Biochemist: The target is a polymerase nucleotidyl transferase domain-containing protein from Candidatus Moranbacteria, possibly just one domain of it: MTKIQGLENYKSVEIQNTILSHIDYLREHFYLEDLDFSIQGIIPFGSRILGFPGRESDLDIKIQYIGSAREDDLFNALNNKKTRLNIEDIEVDFYPEKILTNC

The starting binder is a nanobody: QVQLVESGGGLVQAGGSLRLSCAASGSTFIFDAMGWYRQAPGKQREVVATSIRLVPPPYADSVKGRFTISRDNDKNTVDLQMNNLKPEDTADYYCRALKVLRGFGKPTYWGQGTQVTVSS

Where do they meet?

Structural biologist: Every structure and effect on binding here comes from computation, not experiment. Numbering runs sequentially along each chain, without an antibody scheme.

The site centers on a helical stretch of the target from E14 to H29, including the acidic D24 and E28. The binder's CDR2 lies against it and reaches target L85, I87 and E88. CDR3 touches the same stretch and extends to the target strand around I39 to G41, while CDR1 and the framework add helix contacts.

Biochemist: A33F/L54F/R96K: keep or toss, binding-wise?

Structural biologist: Toss; predicted binding is far worse than at the start. Originally, binder A33 grazes target S21, binder L54 nestles among target Y10, E14, T18 and I87, and binder R96 forms salt bridges with target D24 and E28. The variant cannot be placed reliably, so its contacts cannot tell us which substitution hurts.

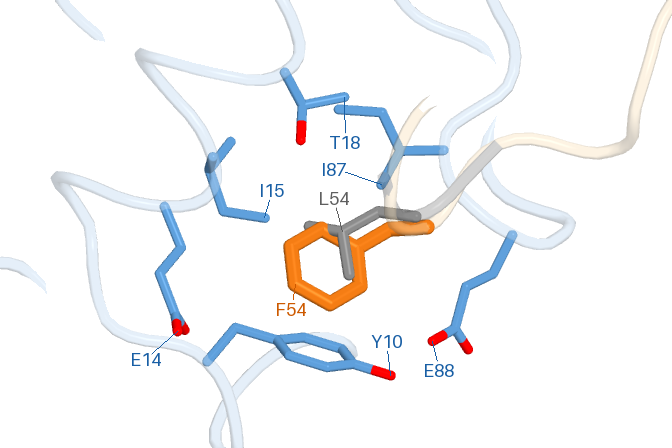
L54F, with the old side chain gray, the new one orange, and target Y10, E14, I15, T18, I87 and E88 blue. Dashes in these pictures mark polar contacts in a single prediction; only those that persist from model to model count as bonds in the text.

Biochemist: Does I52N/L54I/P58V cost us anything in binding to the target?

Structural biologist: Yes, a great deal of predicted binding is lost. Binder N52 only brushes target S21, where isoleucine sits snugly. Binder I54 keeps leucine's neighbors but lacks its backbone hydrogen bond to target E88, and binder R53 loses its backbone bond to target T18. Binder V58 still meets target Y25. CDR2 may be seated less well, though no single substitution can be blamed.

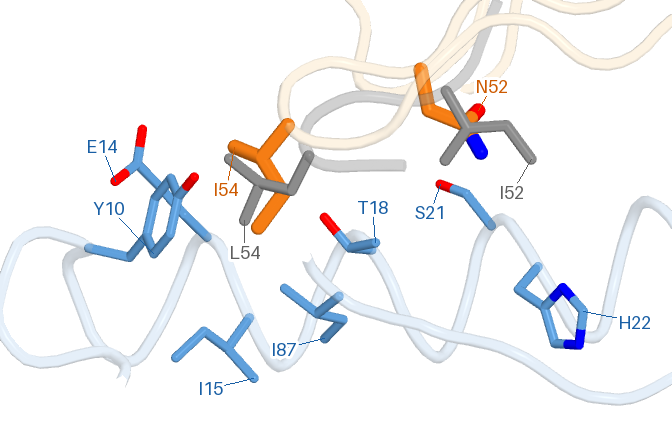
L54I and I52N with target Y10, E14, I15, T18, S21, H22 and I87.

Biochemist: True or false: Y59I would cost the binder some of its binding to the target.

Structural biologist: False; predicted binding is retained. Either side chain only skims target Y25, which probably explains the indifference. We stay with the starting design.

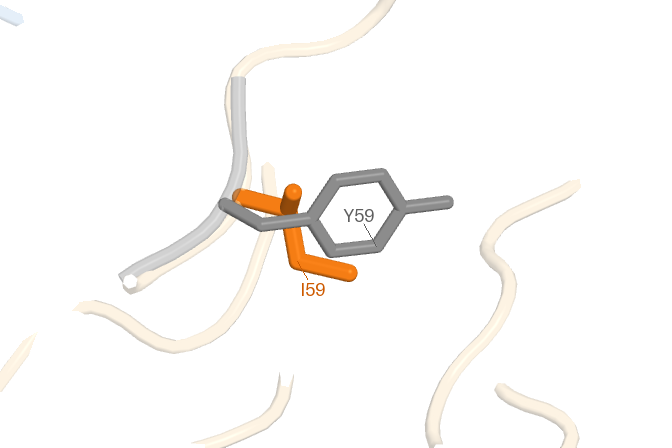
Y59I, with no target residue near enough to draw.

Biochemist: Up, down, or flat: how does P58K affect binding?

Structural biologist: Up, in the prediction. Lysine lies against target Y25, as proline does. Nearby, binder T50 gains contact with target Y25 and binder I52 with target H22, while binder V55 leaves target I87. The lysine forms no salt bridge, so it may instead help the loop settle, with its long hydrocarbon stem covering the ring. This becomes the best design so far.

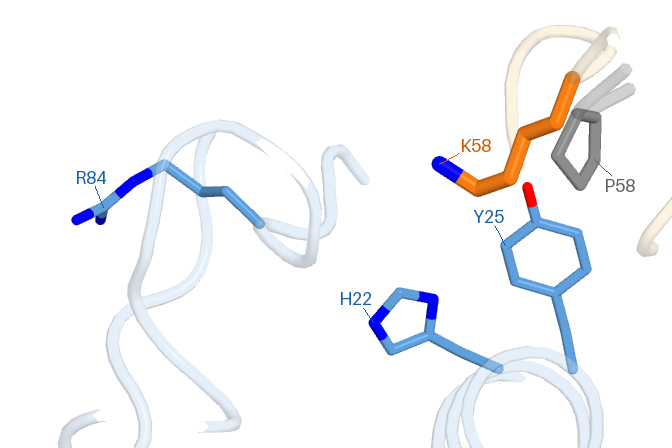
P58K with target H22, Y25 and R84.

Biochemist: A33K on top of that: keep or toss?

Structural biologist: Either; predicted binding is essentially unaffected. Where alanine hardly reaches target S21, lysine touches target S21 and Y25 and forms salt bridges with D24 and E28. Binder Y37 also gains a hydrogen bond to target E28. However, binder V47, R96 and L98 each give up some packing, which may cancel the gains. A33 stays for now.

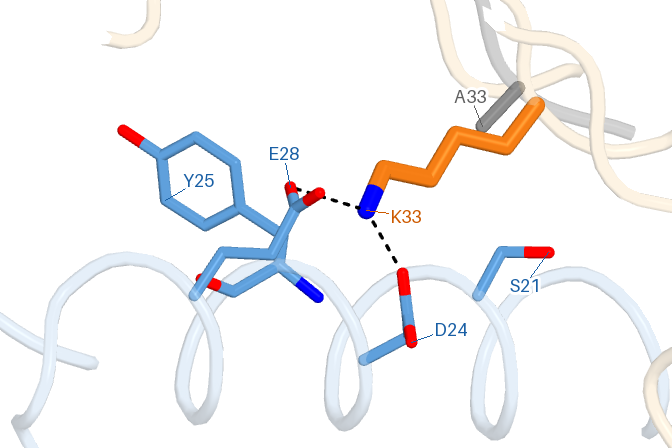
A33K with target S21, D24, Y25 and E28.

Biochemist: Does I52Q/R53Y/L54R cost us any binding?

Structural biologist: Yes, predicted binding falls sharply, and no dependable pose emerges. In the best design so far, binder I52 rests against target T18, S21 and H22, binder R53 pairs with target E14, and binder L54 touches target Y10 and I87. Making the hydrophobic residues polar while removing the charge at 53 plausibly spoils that match.

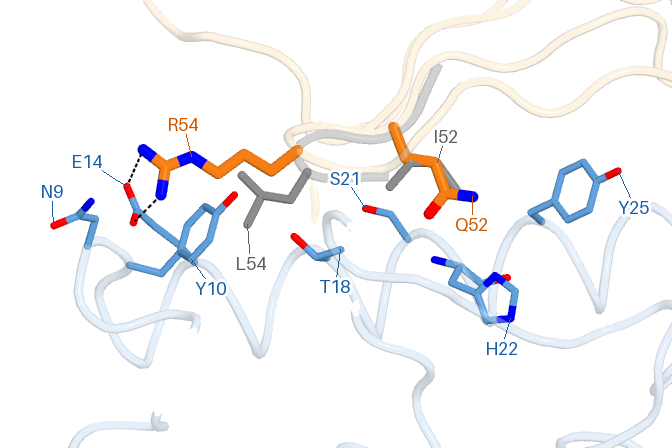
L54R and I52Q with target N9, Y10, E14, T18, S21, H22 and Y25.

Biochemist: True or false: P56I/V100A/F104S would cost some binding.

Structural biologist: True, and the predicted loss is large. Binder F104 spans target Q16, L20, I39, Q40 and G41, whereas serine makes no lasting contact. Binder A100 still touches target N17 and L20, and binder position 56 loses only a glancing approach to target N86 and E88. The missing ring is the likeliest cause, although it is not tested alone.

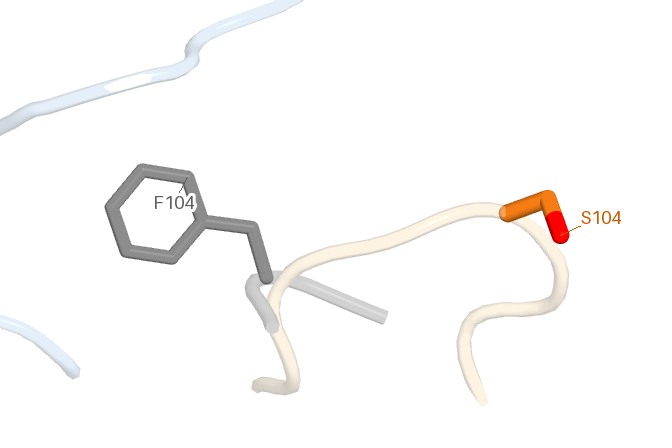
F104S, with the old binder laid onto the new pose and no target residue near enough to draw.

Biochemist: Up, down, or flat for D32K/R53Y/L54F?

Structural biologist: Far down, by prediction, with no trustworthy placement of the binder. The substitutions replace binder D32 beside target N17, remove the arginine that pairs with target E14, and put a rigid ring where leucine fits between target Y10 and I87. Lost charge pairing and crowding are both possible, but I cannot separate them.

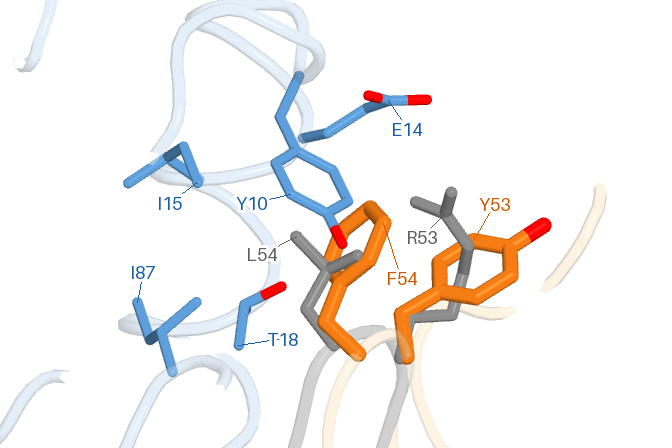
L54F and R53Y with target Y10, E14, I15, T18 and I87.

Biochemist: T50M/L54Y/R96N: keep or toss?

Structural biologist: Toss; modelled binding worsens greatly, and the pose is too uncertain to read. Binder T50 normally touches target Y25. Tyrosine may be too bulky for the niche of binder L54, and neutral asparagine cannot reproduce the salt bridges from binder R96 to target D24 and E28.

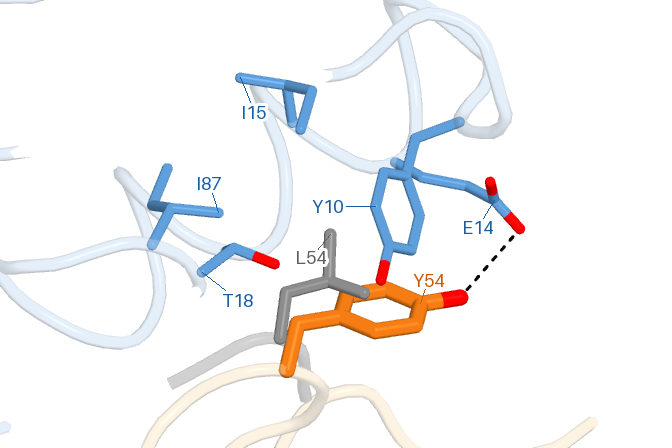
L54Y with target Y10, E14, I15, T18 and I87.

Biochemist: Does T50I/K58M/F104W cost us anything?

Structural biologist: No cost; predicted binding holds. Binder I50 and M58 both maintain contact with target Y25. Binder W104 covers much the same patch as phenylalanine, trading target Q16 for I42. Binder D32 and V47 lose contact with target N17 and E28, respectively, but the preserved packing seems sufficient. Without a gain, these substitutions are not carried forward.

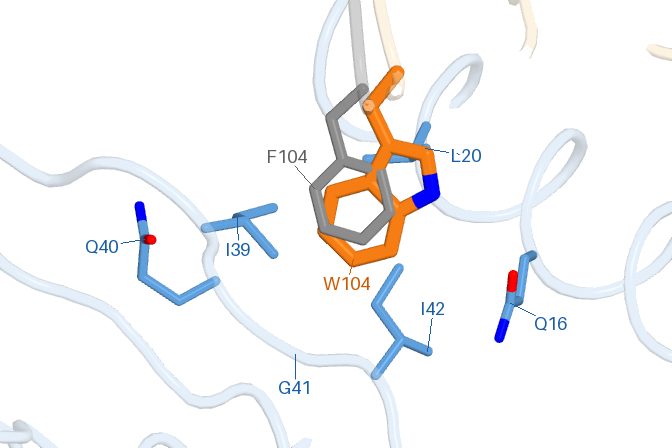
F104W with target Q16, L20, I39, Q40, G41 and I42.

Biochemist: True or false: L98V would cost some binding.

Structural biologist: True; predicted binding drops. Binder L98 leans on target S21 and D24, while the shorter valine scarcely reaches D24. Binder Y37 and V47 also lose packing, and a new salt bridge from binder K106 to target D24 does not make up the difference. Reach appears to matter here.

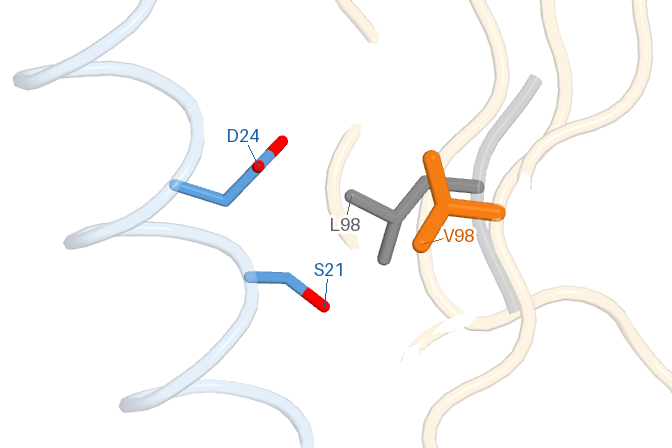
L98V with target S21 and D24.

Biochemist: Up, down, or flat: what does V55L/P56K/F104Y do?

Structural biologist: Flat, as computed. Binder L55 adds target T18 and I87 to valine's contact with L85, and binder K56 just grazes target D89. Binder Y104 stays in phenylalanine's patch and hydrogen-bonds to target Q16 and the I42 backbone. Perhaps offsetting this, binder I52 loses target H22, and binder L54 loses target I87 and the backbone bond to E88. The best design so far still carries only P58K.

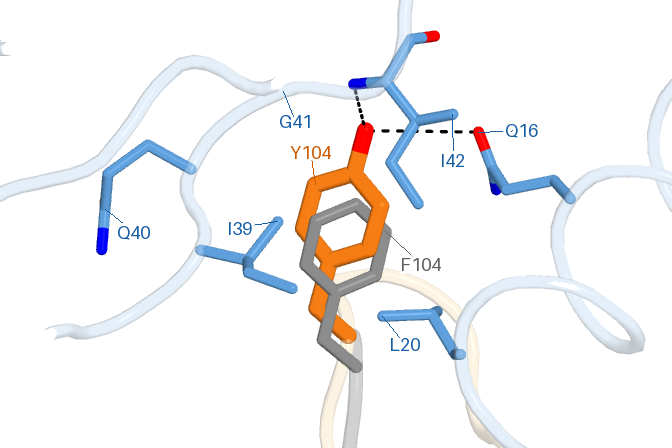
F104Y with target Q16, L20, I39, Q40, G41 and I42.

Biochemist: I52M/V100A/K106R: keep or toss?

Structural biologist: Toss; expected binding is much weaker. Binder M52 keeps target S21 and H22 but loses T18. Binder A100 only brushes target N17, where valine contacts both N17 and L20. Binder R106 engages more than lysine, touching target L20 and hydrogen-bonding to S21, yet that apparently cannot repay the thinner packing along the helix.

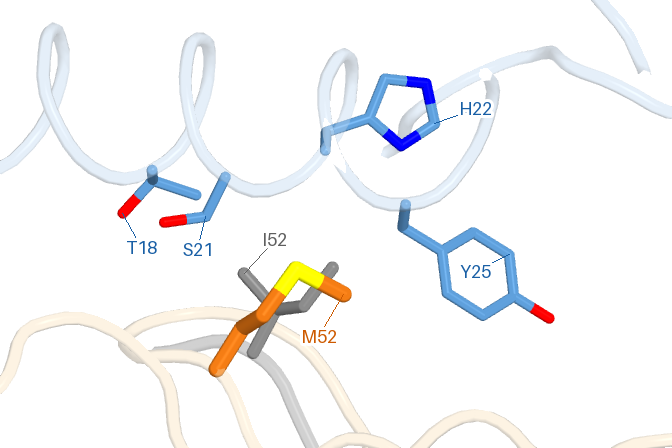
I52M with target T18, S21, H22 and Y25.

Biochemist: Does A33S/R96G/V100P cost us binding?

Structural biologist: Yes, the predicted loss is severe, leaving no reliable complex to inspect. Serine is a modest change near target S21, but glycine removes the side chain that bridges to target D24 and E28. Proline replaces the valine against target N17 and L20, and either it or glycine could also reshape CDR3.

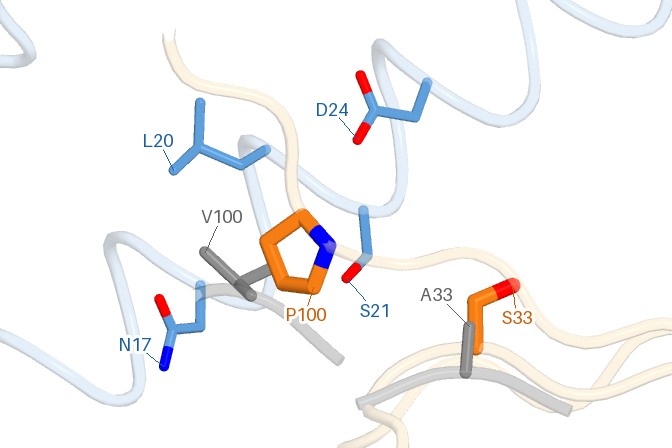
V100P and A33S with target N17, L20, S21 and D24.

Biochemist: True or false: P56N would cost some binding.

Structural biologist: False; modelled binding is about the same. Proline merely skirts target N86 and E88, and asparagine makes no persistent contact, so there seems little to lose. The substitution is not adopted.

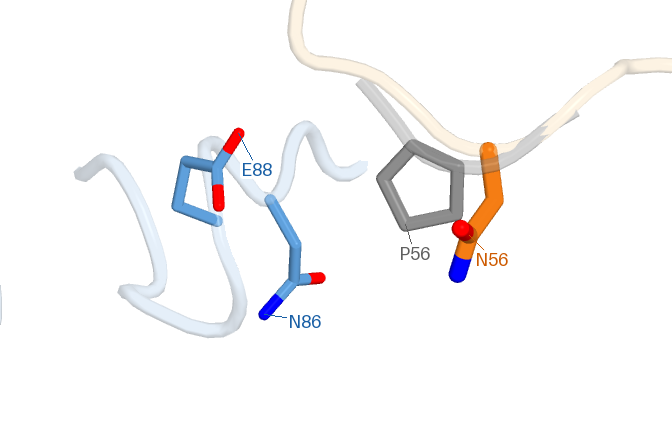
P56N with target N86 and E88.

Biochemist: Up, down, or flat: how does A33K/P56R/K106G affect binding?

Structural biologist: Up, in the prediction, and all three join P58K in the best design so far. Binder K33 again touches target S21 and Y25 and bridges to D24 and E28. Binder R56 reaches a salt bridge with target D89, which proline cannot make, and binder G106 gives up only faint contacts with target L20 and D24.

Elsewhere, binder Y37 hydrogen-bonds to target E28 and binder F104 adds target I42, while binder V47 and R96 shed some packing. Since A33K alone is neutral, the gain probably needs one or both of its companions.

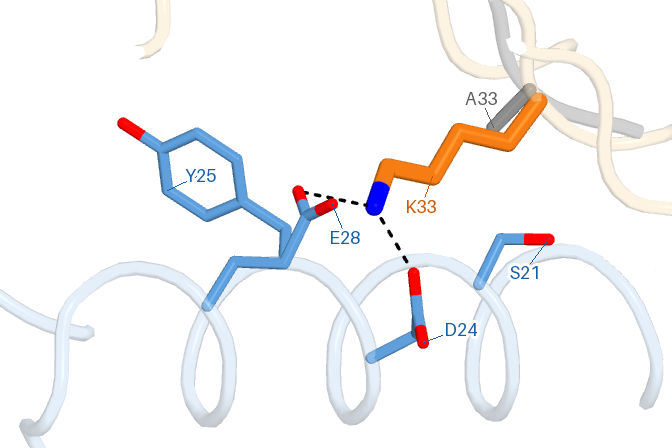
A33K with target S21, D24, Y25 and E28.

Biochemist: T28I: keep or toss?

Structural biologist: Either; predicted binding is unaffected. Neither threonine nor isoleucine at this binder CDR1 position holds a contact with the target, so threonine stays.

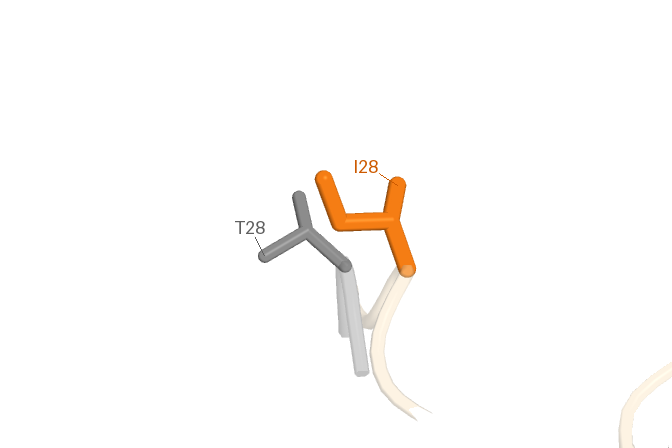
T28I, with no target residue near enough to draw.

Biochemist: Does L98N cost us anything?

Structural biologist: Yes, a large share of predicted binding. Leucine rests against target D24, but asparagine has no stable contact. Binder R96 also loses its salt bridge to target D24, and binder K33 its packing against target S21 and Y25, although binder I52 picks up Y25. Leucine may both fill space and brace its charged neighbors.

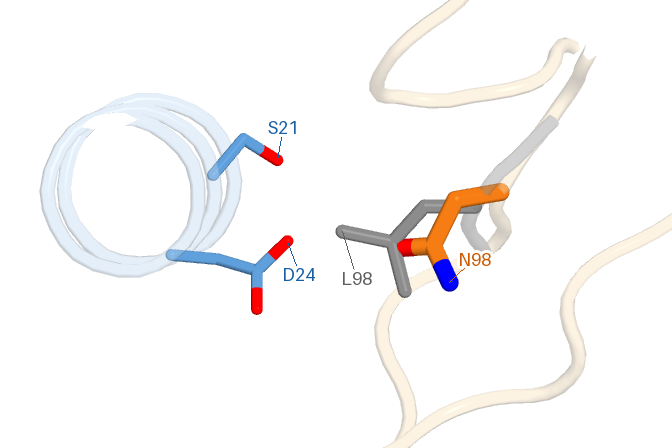
L98N with target S21 and D24.

Biochemist: Which design is best overall?

Structural biologist: The one carrying A33K/P56R/P58K/K106G. Its predicted binding is far better than the starting nanobody's, and its interface is modelled with confidence. Its sequence is: QVQLVESGGGLVQAGGSLRLSCAASGSTFIFDKMGWYRQAPGKQREVVATSIRLVRPKYADSVKGRFTISRDNDKNTVDLQMNNLKPEDTADYYCRALKVLRGFGGPTYWGQGTQVTVSS

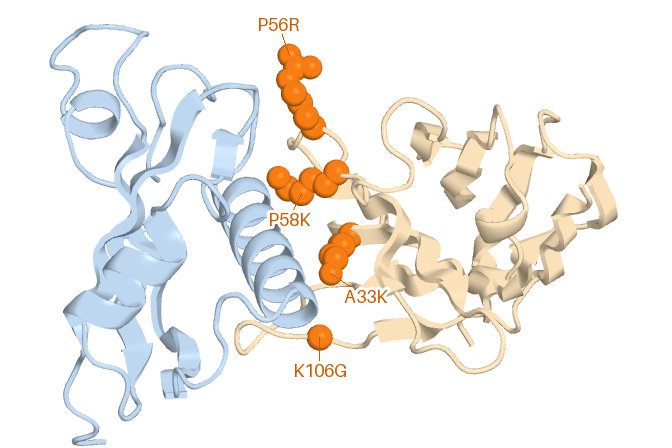
The whole final complex, with the target pale blue, the binder pale orange and the side chains that differ from the start as orange spheres.

Biochemist: So what does this target want from a binder?

Structural biologist: The predictions favor positive side chains facing its acids: binder K33 and R96 at target D24 and E28, binder R53 at target E14, and binder R56 at target D89. An extra salt bridge does not guarantee a gain, however.

They also favor close hydrophobic packing from binder I52, L54, L98 and V100, plus an aromatic ring at binder 104 between the target's helix and strand. Designs with tryptophan or tyrosine there hold their ground. Lysine is preferred to proline at binder 58, against target Y25, and methionine is tolerated in combination. Binder positions 28 and 59 are indifferent to isoleucine.

The clearest thing to avoid is a shorter or polar replacement for binder L98. Designs that replace binder I52, R53, L54, R96 or V100, or remove the ring at 104, are all predicted to bind far worse, though those warnings come only from combined substitutions.